The surface covered by the nanobody on CMRF35-like molecule 8 is a patch of β-strands bearing tyrosine and methionine side chains, bordered by loops rich in charged residues. One of these loops also presents a tryptophan. All structures and outcomes described here are computed, and none has been measured.

Target sequence: MTQQDRASWLPSALALLLLWAPGSWSLSGPRTVTGTVGGSLSVQCQYEEEFTGHVKYWYSDLHKKIVETTKSKREVRRGRVSIRDDPANLTFTVTLDSLTEEDDGTYMCGIDKWGPDPTFQVKVSVFP

Starting nanobody: QVQLQESGGGLVQAGGSLRLSCAASGRTFSILKMGWFRQAPGKEREFVAAVRLSSGSTYNADSVKGRFTISRDNAKNTVSLQMNSLKPEDTAVYYCAADALDFERGGAKYYWGQGTQVTVSS

Backbone model:
Amino acid sequence: MTQQDRASWLPSALALLLLWAPGSWSLSGPRTVTGTVGGSLSVQCQYEEEFTGHVKYWYSDLHKKIVETTKSKREVRRGRVSIRDDPANLTFTVTLDSLTEEDDGTYMCGIDKWGPDPTFQVKVSVFP
Amino acid sequence: QVQLQESGGGLVQAGGSLRLSCAASGRTFSILKMGWFRQAPGKEREFVAAVRLSSGSTYNADSVKGRFTISRDNAKNTVSLQMNSLKPEDTAVYYCAADALDFERGGAKYYWGQGTQVTVSS
Repeated sequence: MTQQDRASWLPSALALLLLWAPGSWSLSGPRTVTGTVGGSLSVQCQYEEEFTGHVKYWYSDLHKKIVETTKSKREVRRGRVSIRDDPANLTFTVTLDSLTEEDDGTYMCGIDKWGPDPTFQVKVSVFP
Repeated sequence: QVQLQESGGGLVQAGGSLRLSCAASGRTFSILKMGWFRQAPGKEREFVAAVRLSSGSTYNADSVKGRFTISRDNAKNTVSLQMNSLKPEDTAVYYCAADALDFERGGAKYYWGQGTQVTVSS
């Protein structure tokens, strides 16, 4: 456990900001995704090769932990939400089916590791 | 916000045992991992042990392996550190830490307790 997550400070830090940037580029995806009520949407997050064996997850500020892979399962479904890890392409994909307006919100895709987790924040917007 | 409160520190003779506890409060649903760090006078803060709350997987630093055991209470967002076979070099302030998601700033962030003193006399 050697470094704290980057981007956790505000500005009075000029820190050559990018001293901690490595973690922020370990995981990427879409900043915003949109869908319509009754439809489906998918979020694909990309990761570095070092994380192929790690648990991937999808969390919400409101709903807490929603879904995560396990050591034995690369694809997991909980209700209307599924997560599928694809190590061959260094991606994992979260799919939310049968969207409702309550699905609108802020989420994170992330990877479970020792030390600060790589995460990427995704805003989900759902329209009627 | 996450708040962490340590307890259980104190003075103990070498070879003895001590159990530290840390309770988390606030936005505890966002906590991914909890653990312990320590800092002796004049030294940098060093990792001791941690546990992932989702899986229960644990990790100990080599310097304490076999002597210290971290455990969790899933119902209470509490972790404990059982410290056995204590040595004078284990003397330090022990800090509880939590790695938690921070949706307001984005990303994950460490939260720290205030620390509890452990003193091992020879």

Residues are numbered sequentially along each chain, without an antibody numbering scheme, and every change is to the binder. The starting design is the first lead, and each variant is built from and compared with the current lead.

## Variant 1: R105A, G107S and A108N

In CDR3, R105 has no steady target contact, G107 grazes target M108 and T119, and A108 grazes target D117 and T119. Replacing all three leaves predicted affinity essentially unchanged. The new residues keep the same marginal contacts, although the pose shifts and binder R27 loses its salt bridge to target D61. These peripheral positions appear tolerant, and the lead stands.

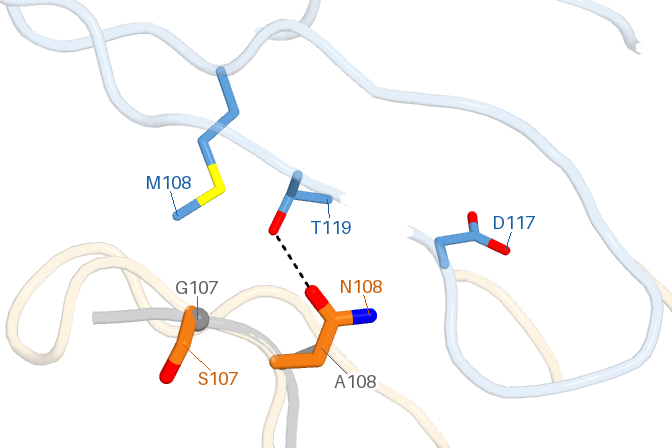
A108N and G107S near target M108, D117 and T119, with the old binder laid onto the new pose; old side chains are gray, new ones orange and target residues blue. Dashes in these pictures mark polar contacts in a single prediction; the text goes by what most predictions agree on, which may be fewer bonds.

## Variant 2: F103I

F103 in CDR3 lies against target Y59, S60, D61, T106, Y107 and M108. With isoleucine in its place, the design ranks lower and is dropped. The complex cannot be modelled reliably. Since isoleucine is also hydrophobic, the site probably needs the breadth and flatness of the ring.

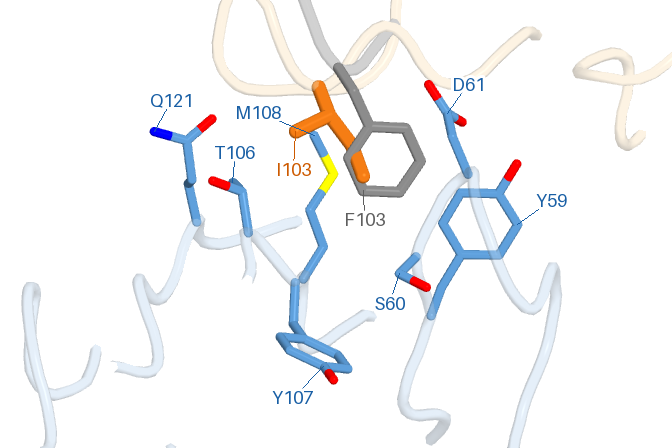
F103I with target Y59, S60, D61, T106, Y107 and M108.

## Variant 3: S54R, A108Y and Y110F

S54 in CDR2 lightly contacts target K65, E68 and D112. In CDR3, A108 skims target D117 and T119, and Y110 rests on target P116. Together the changes are expected to hurt and are set aside. No dependable pose emerges. Arginine and tyrosine may crowd sites held by small residues, but the lost hydroxyl at 110 could also matter.

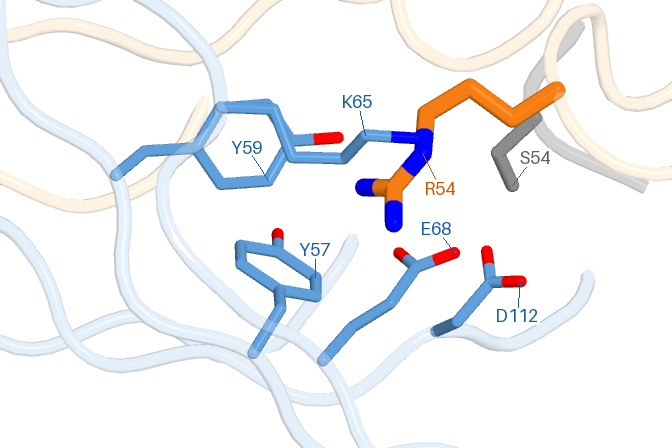
S54R near target K65, E68 and D112, with the variant laid onto the earlier design's pose.

## Variant 4: L32H, R52F and D99Y

L32 in CDR1 nestles against target Y57, Y59 and D117. R52 in CDR2 forms salt bridges with target D112 and D117 and a hydrogen bond to the K113 backbone, while D99 in CDR3 sits near the like-charged target D117. Predicted affinity falls, so the lead is retained. The variant's placement is uncertain. Removing a positive charge beside the aspartates is a plausible cause, as is putting a polar residue against the tyrosines.

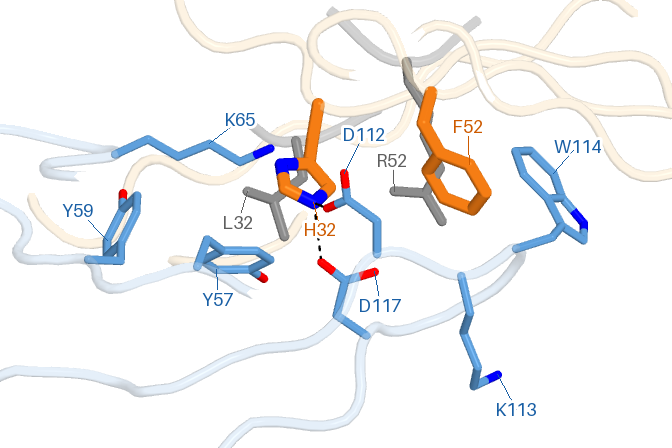
R52F and L32H with target Y57, Y59, D112, K113, W114 and D117.

## Variant 5: S57Q

Binder S57 in CDR2 lies against target W114. Glutamine here ranks about level with the lead and is not adopted. It only brushes target K71. In the shifted pose, binder R52 reaches target Y57 and binder Y59 hydrogen-bonds to target D112, while the bridge from binder R27 to target D61 is lost. Gains and losses may cancel.

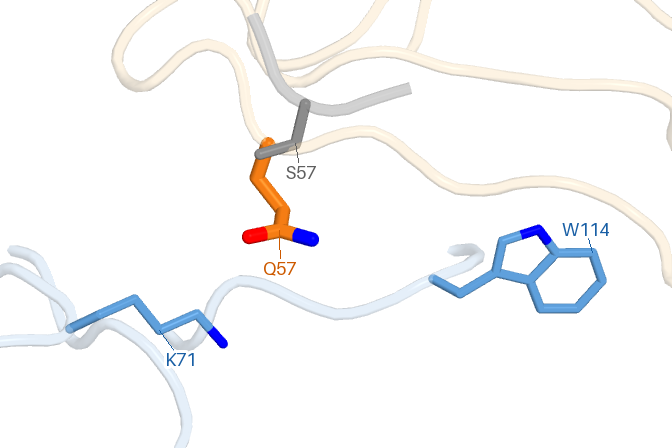
S57Q with target K71 and W114.

## Variant 6: R52K, Y59M and K109T

Binder R52 pairs with target D112 and D117, binder Y59 leans on target W114, and K109 in CDR3 has no consistent partner. Predicted affinity rises sharply, and this variant becomes the current lead.

The pose shifts. K52 keeps the salt bridge to target D112, gives up the links to D117 and the K113 backbone, and now lies against W114, as does binder M59. Binder S54 gains a hydrogen bond to target K65, while T109 remains uninvolved. Flexible, unbranched chains may fit around the tryptophan more closely, though no single change can take the credit.

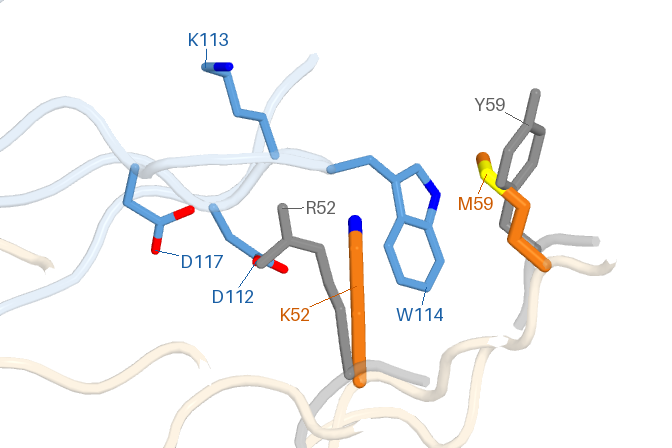
R52K and Y59M with target D112, K113, W114 and D117.

## Variant 7: F29Y, F103R and A108N

F29 in CDR1 rests on target K64, F103 covers the patch around target Y59 and M108, and A108 lies at the edge near target D117. The combination ranks far lower and is discarded. Its pose is unresolved. F103R is the likeliest cause, since it puts a charge on a largely nonpolar patch and this position was already sensitive in variant 2.

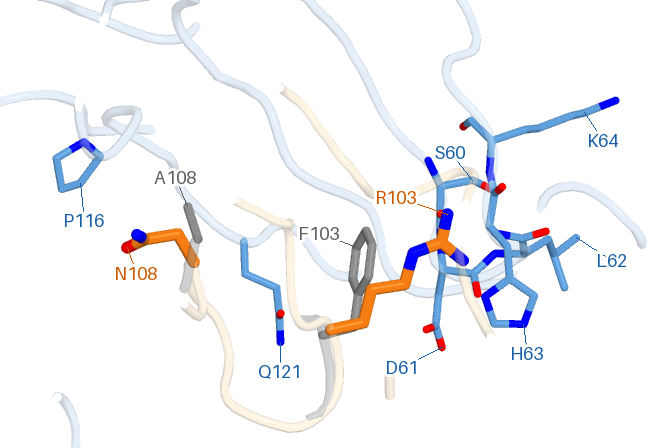
F103R and A108N with target S60, D61, K64, P116 and Q121, the variant laid onto the earlier design's pose.

## Variant 8: F29D

Here the phenylalanine against target K64 is changed alone. Predicted affinity holds steady, and the lead stays. D29 keeps the contact and adds a salt bridge to that lysine, but binder L32 loses contact with target D117 and binder S54 its hydrogen bond to target K65. The ring seems dispensable, and an exposed ion pair may gain little over hydration.

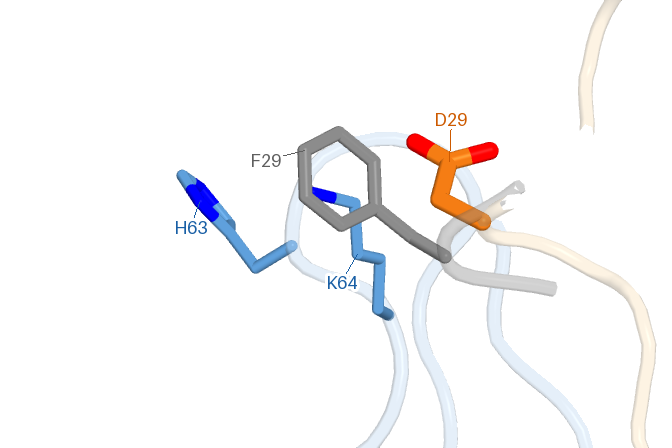
F29D beside target H63 and K64.

## Variant 9: A108T

Binder A108 makes only glancing contact with target D117 and T119. Threonine is expected to help, and it enters the lead. T108 lightly touches target P116 and D117, and binder D99 no longer sits close to D117. Relief of that repulsion may contribute, but the sparse contacts of T108 do not themselves explain the gain.

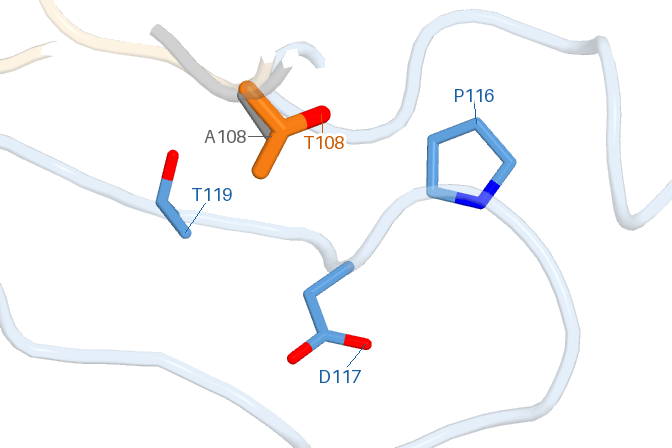
A108T near target P116, D117 and T119, with the old binder laid onto the new pose.

## Variant 10: F29L, K52S and S57A

In the current lead, F29 contacts target D61 and K64. K52 lies along target D112, K113 and W114, forming a salt bridge with D112, and S57 grazes W114. The variant ranks lower and is not kept.

L29 retains only K64, A57 still grazes W114, and S52 offers just a hydrogen bond to D112. Binder K33 gains a bridge to D112 but loses its bond to the target G115 backbone, and binder S54 releases target K65. Losing the lysine's reach and charge probably accounts for much of the decline.

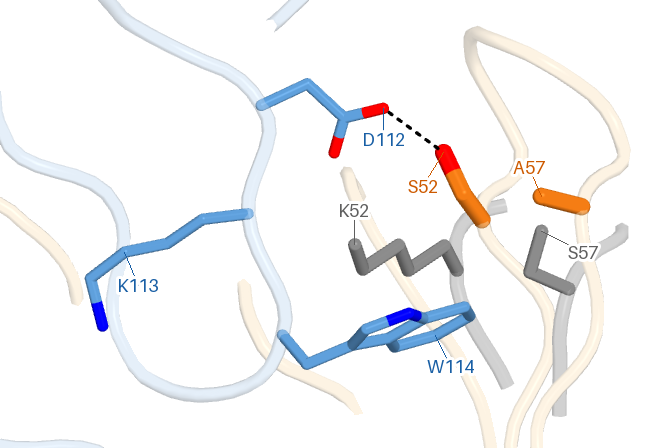
K52S and S57A with target D112, K113 and W114.

## Variant 11: L32M, K52N and D102W

L32 meets target Y59 and D117, K52 engages target D112 to W114, and D102 in CDR3 skirts target M108 and Q121. Predicted affinity falls steeply, leaving the lead in place. No trustworthy pose is found. Position 52 again loses its charge, although the bulky tryptophan or the methionine could share the blame.

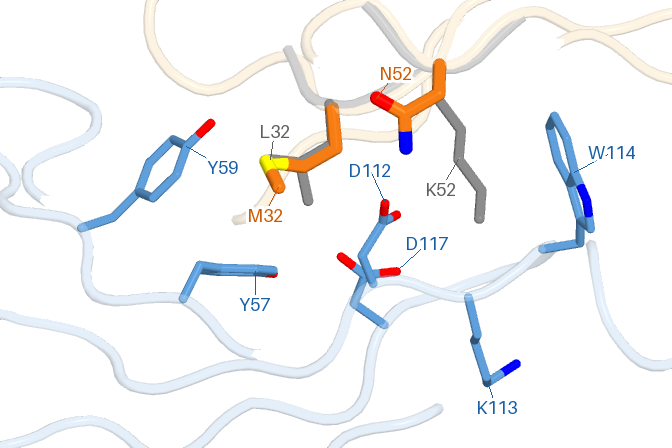
K52N and L32M with target Y57, Y59, D112, W114 and D117, the variant laid onto the earlier design's pose.

## Variant 12: F29W, L101A and Y110F

F29 lies against target D61 and K64, L101 in CDR3 spans target Y59 and M108, and Y110 brushes target G115 and P116. These changes are expected to hurt badly and are abandoned.

W29 merely grazes target Y59 and H63, A101 keeps Y59 but no longer reaches M108, and F110 has no steady contact. Binder S54 also loses hydrogen bonds to target K65 and E68. Contact thins at every changed site, and alanine probably leaves a gap in the hydrophobic centre.

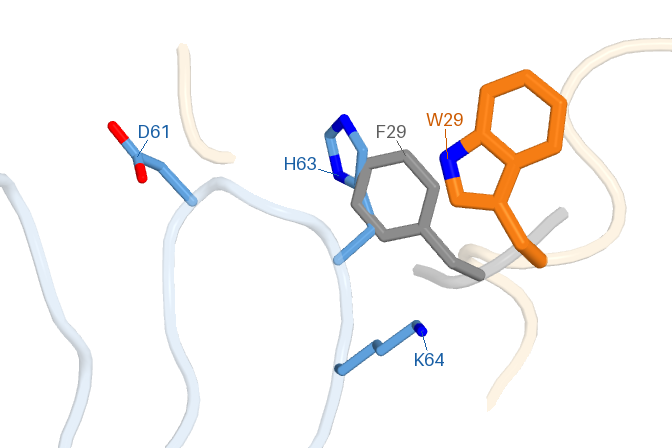
F29W with target D61, H63 and K64.

## Variant 13: V51T, L101Y and F103Y

V51 in CDR2 is in slight contact with target W114. L101 and F103 share the patch around target Y59 and M108, and the F103 backbone hydrogen-bonds to target Q121. This design ranks much lower and goes no further. Its pose is unreliable, so one can only infer that the patch may lack room for the tyrosines or partners for their hydroxyls.

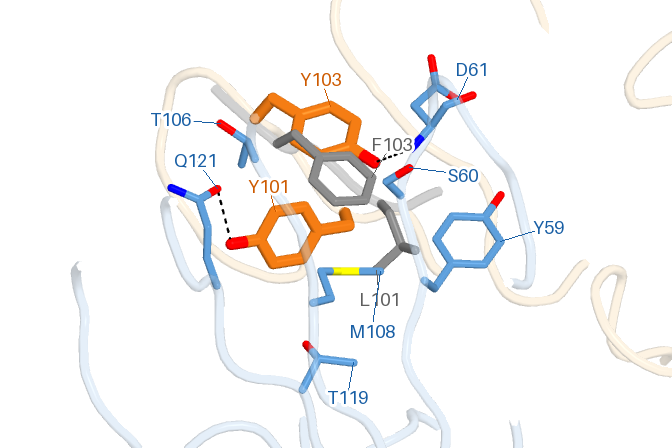
F103Y and L101Y with target Y59, S60, D61, T106, M108 and Q121.

## Variant 14: F29D, D99E and G107R

F29 contacts target D61 and K64, D99 skims target G115 and P116, and G107 skims target M108 and T119. Predicted affinity rises, and all three changes pass into the lead.

In a shifted pose, E99 lies against target P116 and hydrogen-bonds to the D117 backbone, despite nearing that residue's negative charge. D29 touches target K64, and R107 stays marginal. Binder L32 regains target Y57, while binder R27 approaches the like-charged K64. As F29D alone made little difference earlier, glutamate's longer reach is a plausible source of the gain, though it is not isolated.

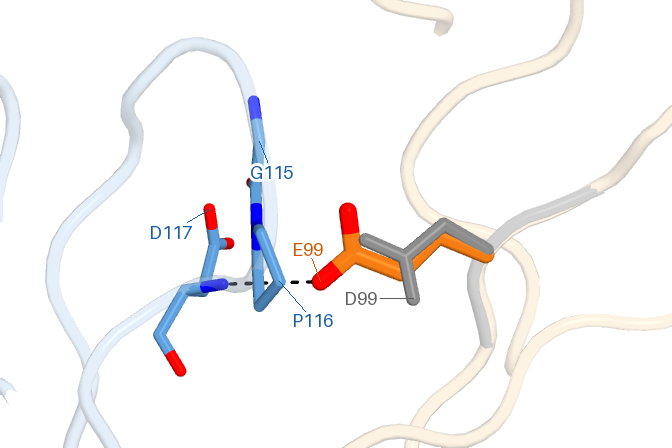
D99E with target G115, P116 and D117, the old binder laid onto the new pose.

## Variant 15: L32V

L32 now sits against target Y57, Y59 and D117. Shortening it to valine lowers predicted affinity, and leucine is retained. V32 scarcely reaches those residues, and the pose shifts. Binder L101 gains target Y57 and the binder G106 backbone bonds to target T119, but binder K52 loses its bridge to target D112 and framework F37 leaves target L16. Leucine's length apparently helps seat the wider interface.

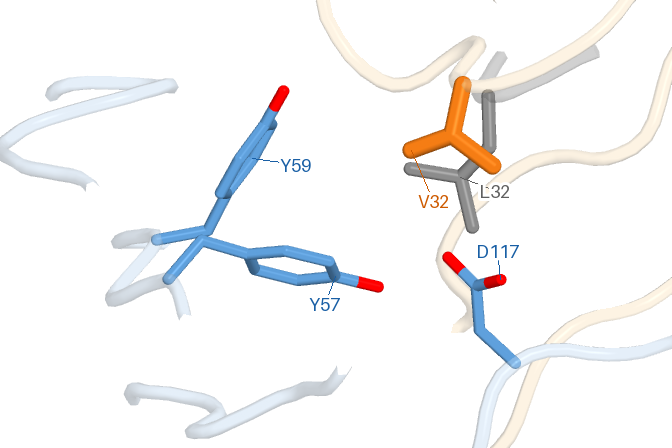
L32V with target Y57, Y59 and D117.

## What the predictions favor

The best design overall is variant 14, which carries F29D, R52K, Y59M, D99E, G107R, A108T and K109T. It ranks far higher than the start, and its interface is modelled with confidence.

Final nanobody: QVQLQESGGGLVQAGGSLRLSCAASGRTDSILKMGWFRQAPGKEREFVAAVKLSSGSTMNADSVKGRFTISRDNAKNTVSLQMNSLKPEDTAVYYCAAEALDFERGRTTYYWGQGTQVTVSS

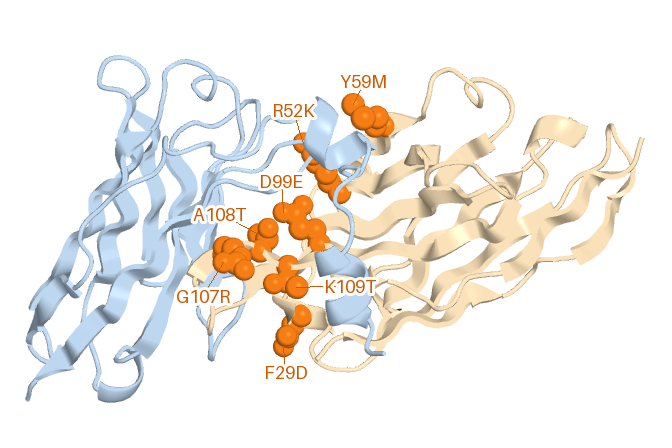
The whole final complex, with the target pale blue, the binder pale orange and side chains that differ from the start as orange spheres.

On the strands around target Y57, Y59 and M108, the predictions favor well-fitted hydrophobic side chains: phenylalanine at binder position 103 and leucine at 32 and 101. Single changes support the choices at 103 and 32, while the evidence for 101 comes from combinations.

The target loop from D112 to D117 suits positive charges with long aliphatic stems. Binder K52 pairs with D112 and the unvaried K33 with D117, and both join binder M59 against W114. Glutamate at binder position 99 reaches the loop's backbone, and threonine is preferred to alanine at 108. At the rim, binder S54 hydrogen-bonds to target K65 and E68, and position 29 accepts phenylalanine or aspartate against target K64.

The predictions argue against shortening the leucines, replacing the ring at 103 or removing the positive charge at 52. Adding bulky aromatic residues also warrants caution, although each such change was tried only alongside others.